The binder covered a patch of helices and loops on a glutaredoxin domain-containing protein from Bacillariophycidae, a surface where two tryptophans and a methionine lay among polar and charged side chains. All structures and changes in binding described here came from computation, and none was measured.

Target sequence: MKQCFLLLTSLFFARGINGTEELVQKLSTGENPAKFIEQKIDSHDVMVFARSYGPHNRRAKDLLRRLSRALNVNVEFLDVDLLPGWDKSLLMTELQELTGQWSFPNIFIGKKHIGGNKELDQRHALGELEDMIKEASIGQEL

The starting design was a 65-residue minibinder that met this surface with two helices.

Starting sequence: SNLTPEERERRKRILERIATILAIILAILRILVATSKDPKTRRRIVKLYRRAERLFFRVIDGLDQ

Folding the sequences together gives this model.
């Protein structure tokens, strides 16, 4: 998967040197999708790539918003389904390349990939989630 | 649901495989839109992209559940 994608983009980059500088692999803002995702993960103690609908997305948002507010840490929810143009599939594909996960929510705490709602619920049931969020705010990596 | 845990996991793997294939198709169509010089051909490719993208989102929604 990743190798085929890289080969296709490499071929178009080479073909475009003479008159077309960039392939259609950039977000509508001009940003590289991988860099955009990294910046979101790096700049937020809790970062959730989500959908604007669905019970799993709503549950994860409600829990993480409540805990992040209680612990005074920054949290960001980005509803990928609301993004313009080609940005939706570009980000979903890049998230899958980075994490191996197609599904939403796609959750990062302290720059670490937690997984989705199932993995979040497991951490919460074990009593680990609050400590993970708190440690994310002080810059430690776990 | 009437699916066993094993059947549910197989369905998940099938949907993930389909999502991967659709992601490749979407990437190819984006490249074809960017390089096509004929406006009629570009519009047709954009229509194909929109259809494939709708199916892609339905497949991903099936994984969210």
């Amino acid at each position: 998967m990743k190798q085929c994608f890289l080969l296709l983009t490499s071929l178009f980059f080479a073909r475009g040197i003479n008159g077309t500088e960039e392939l259609v692999q950039k977000l509508s803002t001009g940003e590289n999708p991988a860099k955009f995702i990294e910046q979101k993960i790096d700049s937020h103690d809790v970062m959730v790539f989500a959908r604007s609908y669905g019970p799993h997305n709503r549950r994860a948002k409600d829990l993480l918003r409540r805990l992040s507010r209680a612990l005074n840490v920054n949290v960001e929810f980005l509803d990928v389904d609301l993004l313009p143009g080609w940005d939706k599939s570009l980000l979903m594909t890049e998230l899958q390349e980075l994490t191996g996960q197609w599904s939403f929510p796609n959750i990062f705490i302290g720059k670490k990939h937690i997984g989705g709602n199932k993995e979040l619920d497991q951490r919460h049931a074990l009593g680990e989630l609050e400590d993970m969020i708190k440690e994310a705010s002080i810059g430690q990596e776990l | 649901s009437n699916l066993t845990p094993e059947e549910r996991e197989r369905r998940k793997r099938i949907l993930e495989r389909i999502a991967t294939i659709l992601a490749i198709i979407l990437a190819i169509l984006r490249i074809l839109v960017a390089t096509s010089k004929d406006p009629k051909t570009r519009r047709r490719i954009v229509k194909l992209y929109r259809r494939a993208e709708r199916l892609f989102f339905r497949v991903i929604d099936g994984l969210d559940q």

## Round 1: Arg50 to Ala

The binder's Arg50, on helix 2, had no lasting contact with the target. As I read the prediction, mutating it to Ala was a gain for binding. Ala50 made no lasting contact either, so the interface did not explain the improvement. The variant became the current lead.

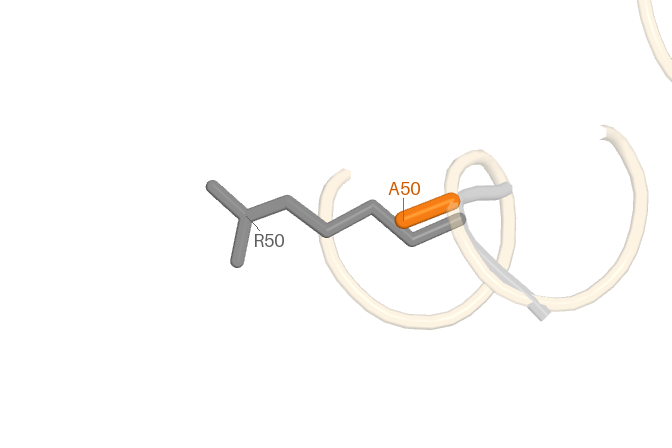
Arg50 to Ala, with the old side chain gray and the new one orange; target residues, blue in close-ups, were too distant to draw here. The close-ups each come from a single predicted structure, whose polar contacts are dashed; only those that persist from model to model count as bonds in the text.

## Round 2: Arg30 to Ser, Asp61 to Ala, Gln65 to Ser

Arg30, on helix 1, rested against target Trp86 and Leu90. Asp61, on helix 2, formed a salt bridge with target Arg51 and a hydrogen bond to Tyr53, while the terminal Gln65 bonded backbone to backbone with target Phe104. After the three mutations, predicted affinity was far lower.

The variant could not be placed reliably on the target. Losing contacts at both ends of the interface was a plausible cause, though no single mutation could be blamed. The lead stayed.

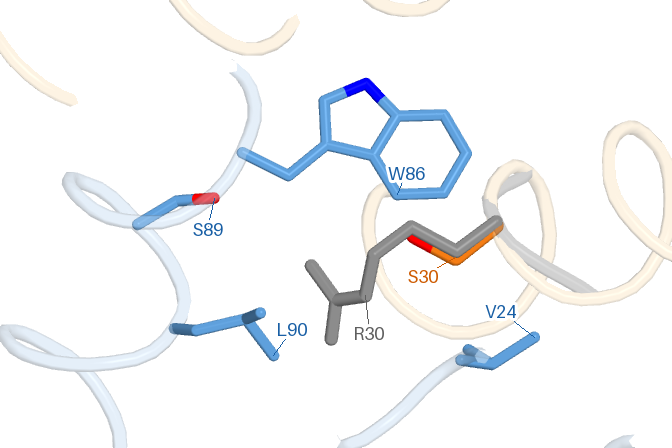
Arg30 to Ser, with the variant laid onto the earlier pose beside target Val24, Trp86, Ser89 and Leu90.

## Round 3: Ile24 to Lys, Ile60 to Thr, Asp64 to Glu

Ile24, on helix 1, had no regular partner, whereas Ile60, on helix 2, sat against target Arg51, Met92, Trp102 and Phe104. Asp64, in the tail, formed a salt bridge with target Arg51 and a hydrogen bond to the Phe104 backbone. Introducing these mutations increased the predicted affinity.

Thr60 kept target Met92 and Trp102 as neighbours and hydrogen-bonded to Arg51, which the binder's Phe57 now also touched. Glu64 only grazed the target, and Lys24 found no partner. Threonine's hydroxyl and methyl may have suited this partly polar site, but its effect was not isolated. All three mutations were carried forward.

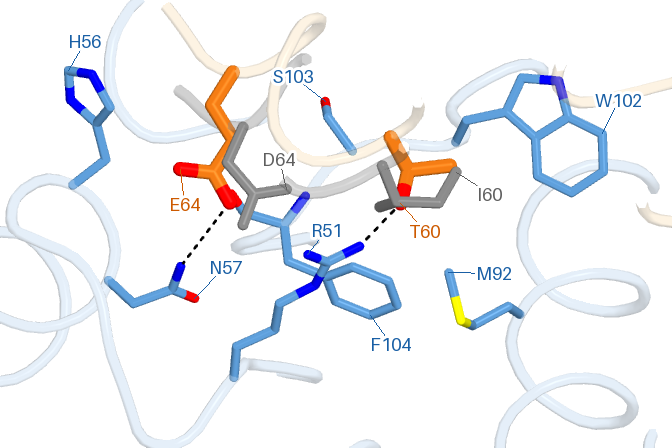
Ile60 to Thr and Asp64 to Glu, with target residues including Arg51, Met92, Trp102 and Phe104.

## Round 4: Leu63 to Ile

Leu63, at the end of helix 2, lay against target Trp102. For its mutation to Ile, the computed consequence was improved binding. Ile63 retained that contact and also reached target Ser103, suggesting that a side chain branching nearer the backbone fitted this loop better. The variant became the current lead.

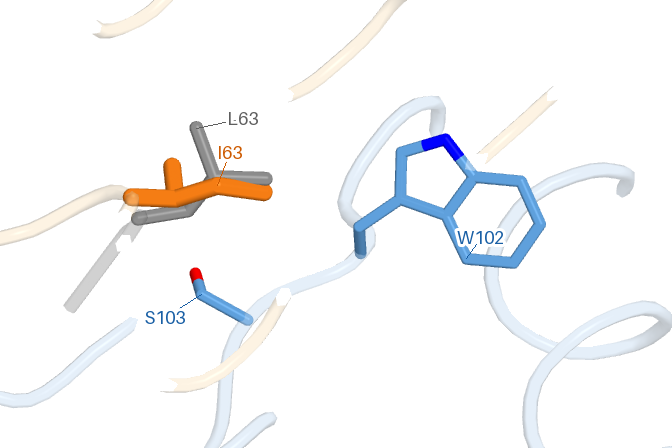
Leu63 to Ile, with target Trp102 and Ser103.

## Round 5: Ile31 to Thr

Ile31, on helix 1, brushed target Ile17 and Val24. The Thr variant was expected to bind about as tightly as the current lead. Thr31 held no persistent contact, so those faint hydrophobic touches had probably contributed little. The mutation was not kept.

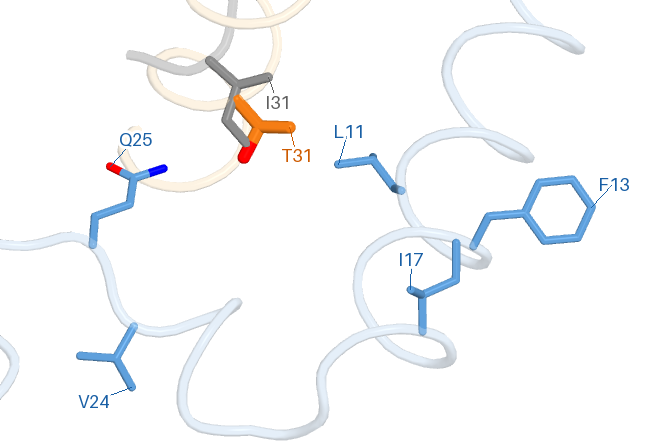
Ile31 to Thr, with target Leu11, Phe13, Ile17, Val24 and Gln25.

## Round 6: Arg30 to Met

In the current lead, Arg30 lay along target Val24, Trp86 and Leu90 and hydrogen-bonded to Ser89. With Met30 set against the lead, the predicted advantage in binding went to the lead, which stayed.

Met30 touched target Gln25, Trp86 and Leu90 but made no bond to Ser89. Methionine apparently stood in for arginine's long hydrocarbon stem without replacing its polar tip.

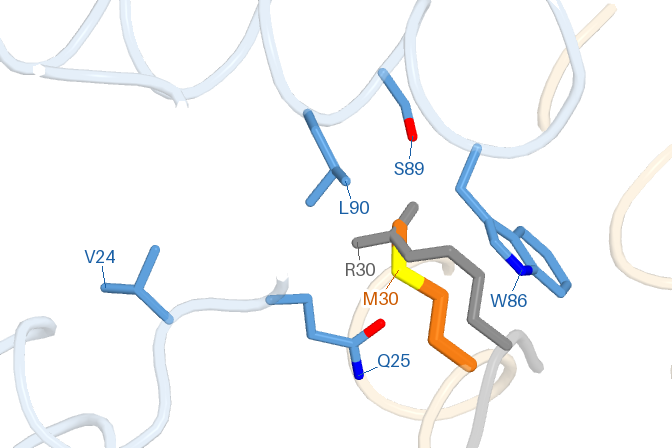
Arg30 to Met, with target Val24, Gln25, Trp86, Ser89 and Leu90.

## Round 7: Glu53 to Val

Glu53, on helix 2, made only glancing contact with target Gly85, Lys88 and Ser89. On my reading of the model, mutating it to Val was a large loss for binding, and the lead stood.

Val53 pressed against target Lys88. Contacts elsewhere rearranged: some formed around target Trp86, but the binder's Arg30 lost its bond to target Ser89, and Ile63 left target Ser103. Glutamate's charge may have complemented the nearby lysine even without a stable salt bridge.

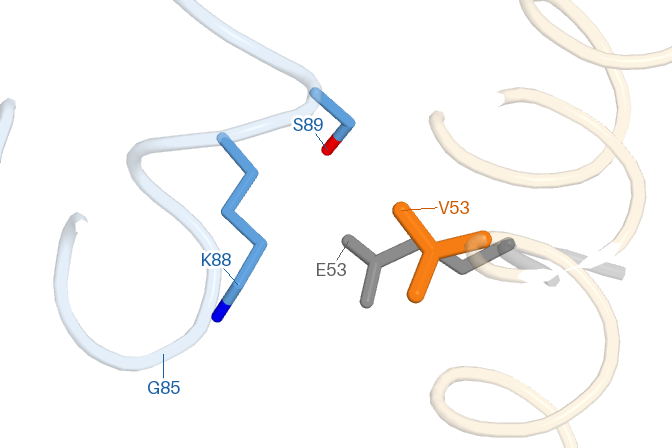
Glu53 to Val, with target Gly85, Lys88 and Ser89.

## Round 8: Ala23 to Gln

Ala23, on helix 1, set its methyl group against target Trp102. After its mutation to Gln, modelled affinity was lower. Gln23 still touched the tryptophan and also reached target Thr93, but formed no hydrogen bond with either. Fitting a larger, polar group there may have cost more than the added contact returned. Ala23 stayed.

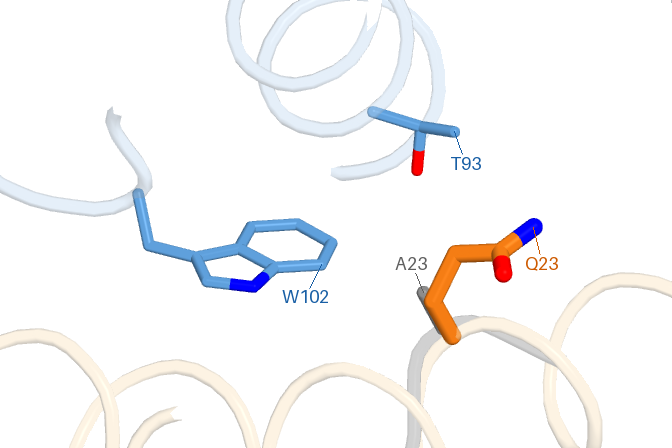
Ala23 to Gln, with target Thr93 and Trp102.

## Round 9: Glu16 to Arg

Glu16, on helix 1, leaned on target Trp102 and hydrogen-bonded to it through the binder's backbone. Introducing Arg sharply decreased the predicted affinity, and the mutation was dropped.

Arg16 still touched the tryptophan, but without the hydrogen bond. The binder's Glu53 and Glu64 gained polar contacts, while Arg30 and Phe57 lost some partners. The charge reversal may have disturbed how the whole binder sat.

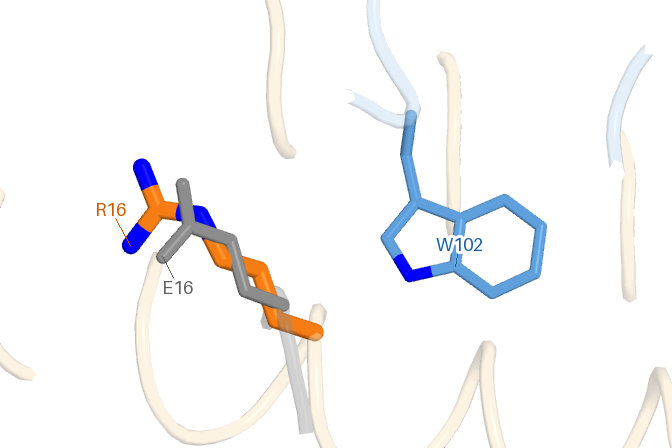
Glu16 to Arg, with target Trp102.

## Round 10: Arg30 to Tyr

Arg30 spanned target Val24, Trp86 and Leu90 while bonding to Ser89. This time Tyr was the replacement, and computed binding worsened greatly.

Tyr30 touched only target Gln25 and Trp86, and the binder's Phe56 came away from target Ser89. Like methionine, tyrosine did not reproduce the hydrogen bond, and its rigid ring was probably less able to follow the surface to target Leu90. The lead was unchanged.

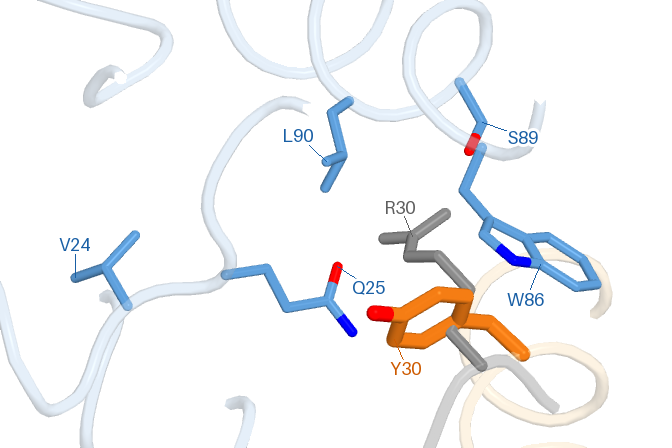
Arg30 to Tyr, with target Val24, Gln25, Trp86, Ser89 and Leu90.

## Round 11: Ala34 to Ile, Phe56 to Arg, Thr60 to Ile

Ala34, on helix 1, skimmed target Val24. On helix 2, Phe56 covered target Ser89, Met92 and Trp102, and Thr60 touched the latter two while bonding to target Arg51. The triple variant was expected to bind far more weakly than the current lead, and was set aside.

Ile34 met target Val24 and Trp86, and Arg56 hydrogen-bonded to target Thr93 and the Ser89 backbone. However, neither Arg56 nor Ile60 touched target Met92, and position 60 lost its bond to Arg51. Uncovering the methionine may have outweighed the new contacts, though the mutations' effects could not be separated.

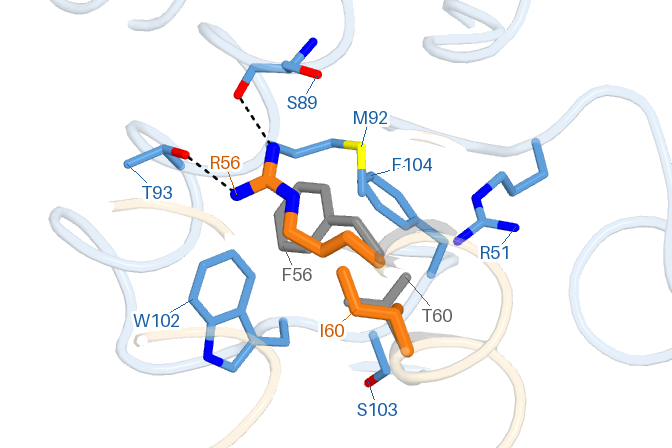
Phe56 to Arg and Thr60 to Ile, with target residues including Arg51, Ser89, Met92, Thr93 and Trp102.

## Round 12: Glu53 to Phe

Glu53 sat just within reach of target Gly85, Lys88 and Ser89. Between the Phe variant and the current lead, predicted binding favored the lead by a wide margin.

Phe53 lay against target Lys88, Ser89 and Met92, while the binder's Phe57 lost contact with that lysine. As with valine, closer hydrophobic contact did not help, which suggested that glutamate's charge or polarity mattered. Glu53 was retained.

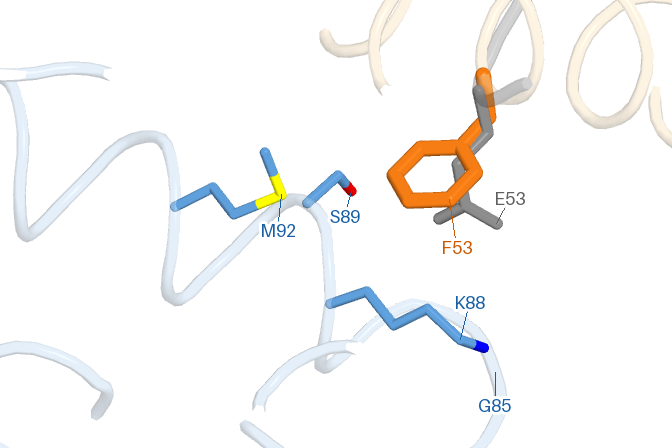
Glu53 to Phe, with target Gly85, Lys88, Ser89 and Met92.

## Round 13: Ala19 to Gly, Arg30 to Tyr, Ile31 to Phe

Along helix 1, Ala19 touched target Trp102, Arg30 engaged the target's Trp86 and Ser89 region, and Ile31 grazed target Ile17 and Val24. As I saw it, the prediction for these mutations was a heavy loss for binding.

No dependable bound arrangement emerged, and the lead stayed. Tyr30 had been very unfavorable alone and might have sufficed. Glycine could also have loosened the helix, but neither its share nor that of Phe31 was known.

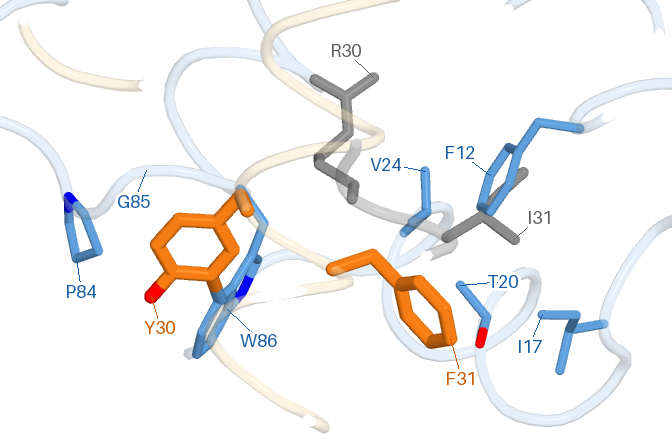
Arg30 to Tyr and Ile31 to Phe, with target residues including Phe12, Ile17, Val24 and Trp86.

## Round 14: Val33 to Asp

Val33, on helix 1, rested on target Trp86. After its mutation to Asp, computed affinity was about the same. Asp33 kept the contact, perhaps because this position was exposed enough for a carboxylate to remain in water. The lead kept Val33.

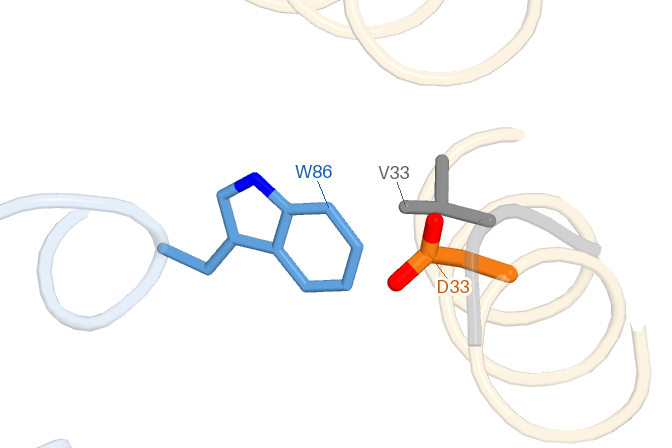
Val33 to Asp, with target Trp86.

## Round 15: Ile63 to Arg

Ile63 fitted against target Trp102 and Ser103. Introducing Arg greatly decreased the modelled affinity, so the lead was retained.

Arg63 left both partners and merely brushed target His56. The binder's Asp61 also lost its salt bridge to target Arg51 and its contacts with Tyr53. A long, charged side chain seemed unable to hold this end of helix 2 where leucine and isoleucine had held it.

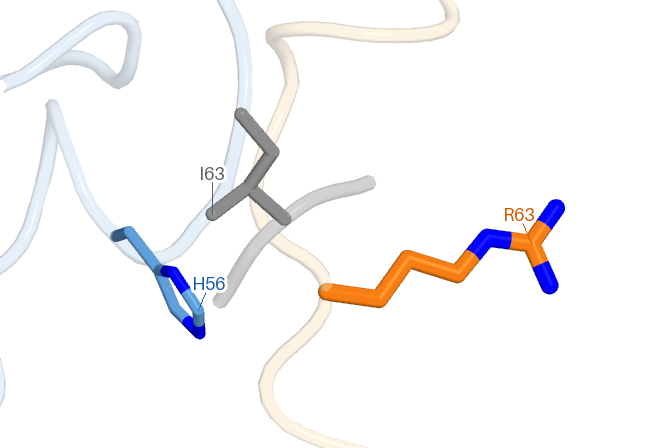
Ile63 to Arg, with the old binder laid onto the new pose beside target His56.

## Round 16: Glu16 to Gln, Arg30 to Trp, Phe57 to Tyr

Glu16 engaged target Trp102, and Arg30 lay across target Val24, Trp86 and Leu90 and bonded to Ser89. Phe57, on helix 2, contacted target Arg51, Asp81, Lys88 and Met92. The variant was expected to bind far more weakly than the current lead, and was not kept.

The binder shifted on the target. Gln16 only skimmed target Gly100 and Trp102, Trp30 met target Gly85 and Trp86, and Tyr57 exchanged target Lys88 and Met92 for Phe104. Despite some new contacts, the binder's Val33 and Tyr49 both left target Trp86. The shift probably contributed to the loss, but could not be traced to one mutation.

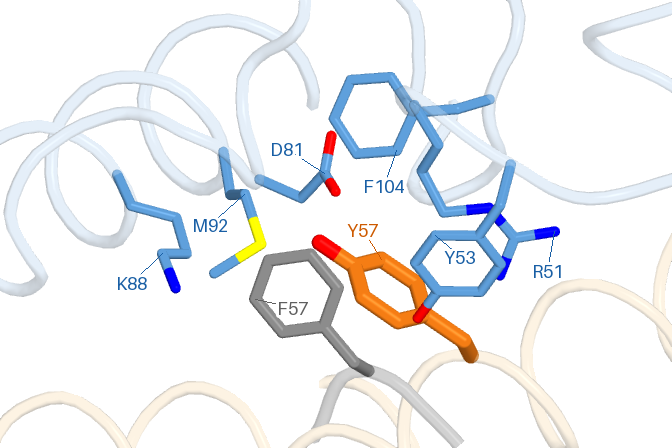
Phe57 to Tyr, with target Arg51, Tyr53, Asp81, Lys88, Met92 and Phe104.

## The resulting design

The best design was the lead from round 4, carrying Ile24 to Lys, Arg50 to Ala, Ile60 to Thr, Leu63 to Ile and Asp64 to Glu. It was predicted to bind far better than the starting design, and its interface was modelled with confidence.

Final sequence: SNLTPEERERRKRILERIATILAKILAILRILVATSKDPKTRRRIVKLYARAERLFFRVTDGIEQ

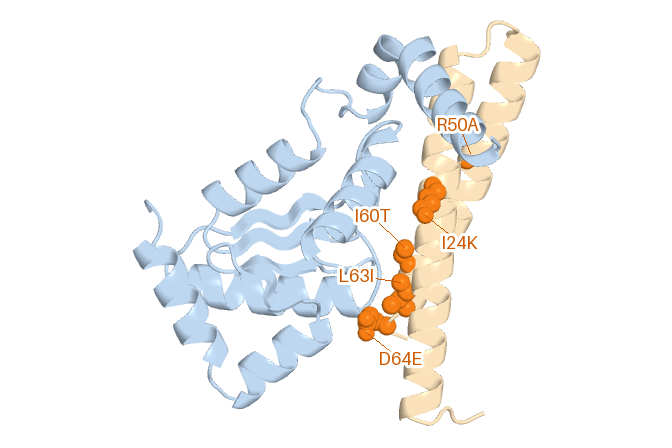
The final complex, with the target pale blue, the binder pale orange and the side chains that differ from the start as orange spheres.

## What the predictions favored

The predictions favored a binder that surrounded target Trp102, using Glu16, Ala19, Thr20 and Ala23 from helix 1 and Phe56, Thr60 and Ile63 from helix 2. Single mutations supported a small side chain at 23, glutamate over arginine at 16, and a branched hydrophobic residue at 63, with isoleucine ahead of leucine.

Around target Trp86 and Ser89, the preferred residue at binder position 30 was arginine, whose flexible stem and hydrogen-bonding tip worked alongside the binder's Tyr49. Position 53 favored glutamate despite its faint contacts, while positions 31 and 33 tolerated the polar replacements tried.

On helix 2, Phe56 and Phe57 covered target Met92, while Thr60 and Asp61 gave target Arg51 polar partners. These binder positions were changed only in combinations, so the case for aromatic rings at 56 and 57, a small hydroxyl-bearing residue at 60 and an acid at 61 was less direct. Ala50 was favored for reasons the contacts did not reveal.

The predictions argued against methionine or an aromatic ring at 30, hydrophobic residues at 53, glutamine at 23, and arginine at 16 or 63. Added contact alone was a poor guide, since several variants touched new target residues and were still predicted to bind more weakly.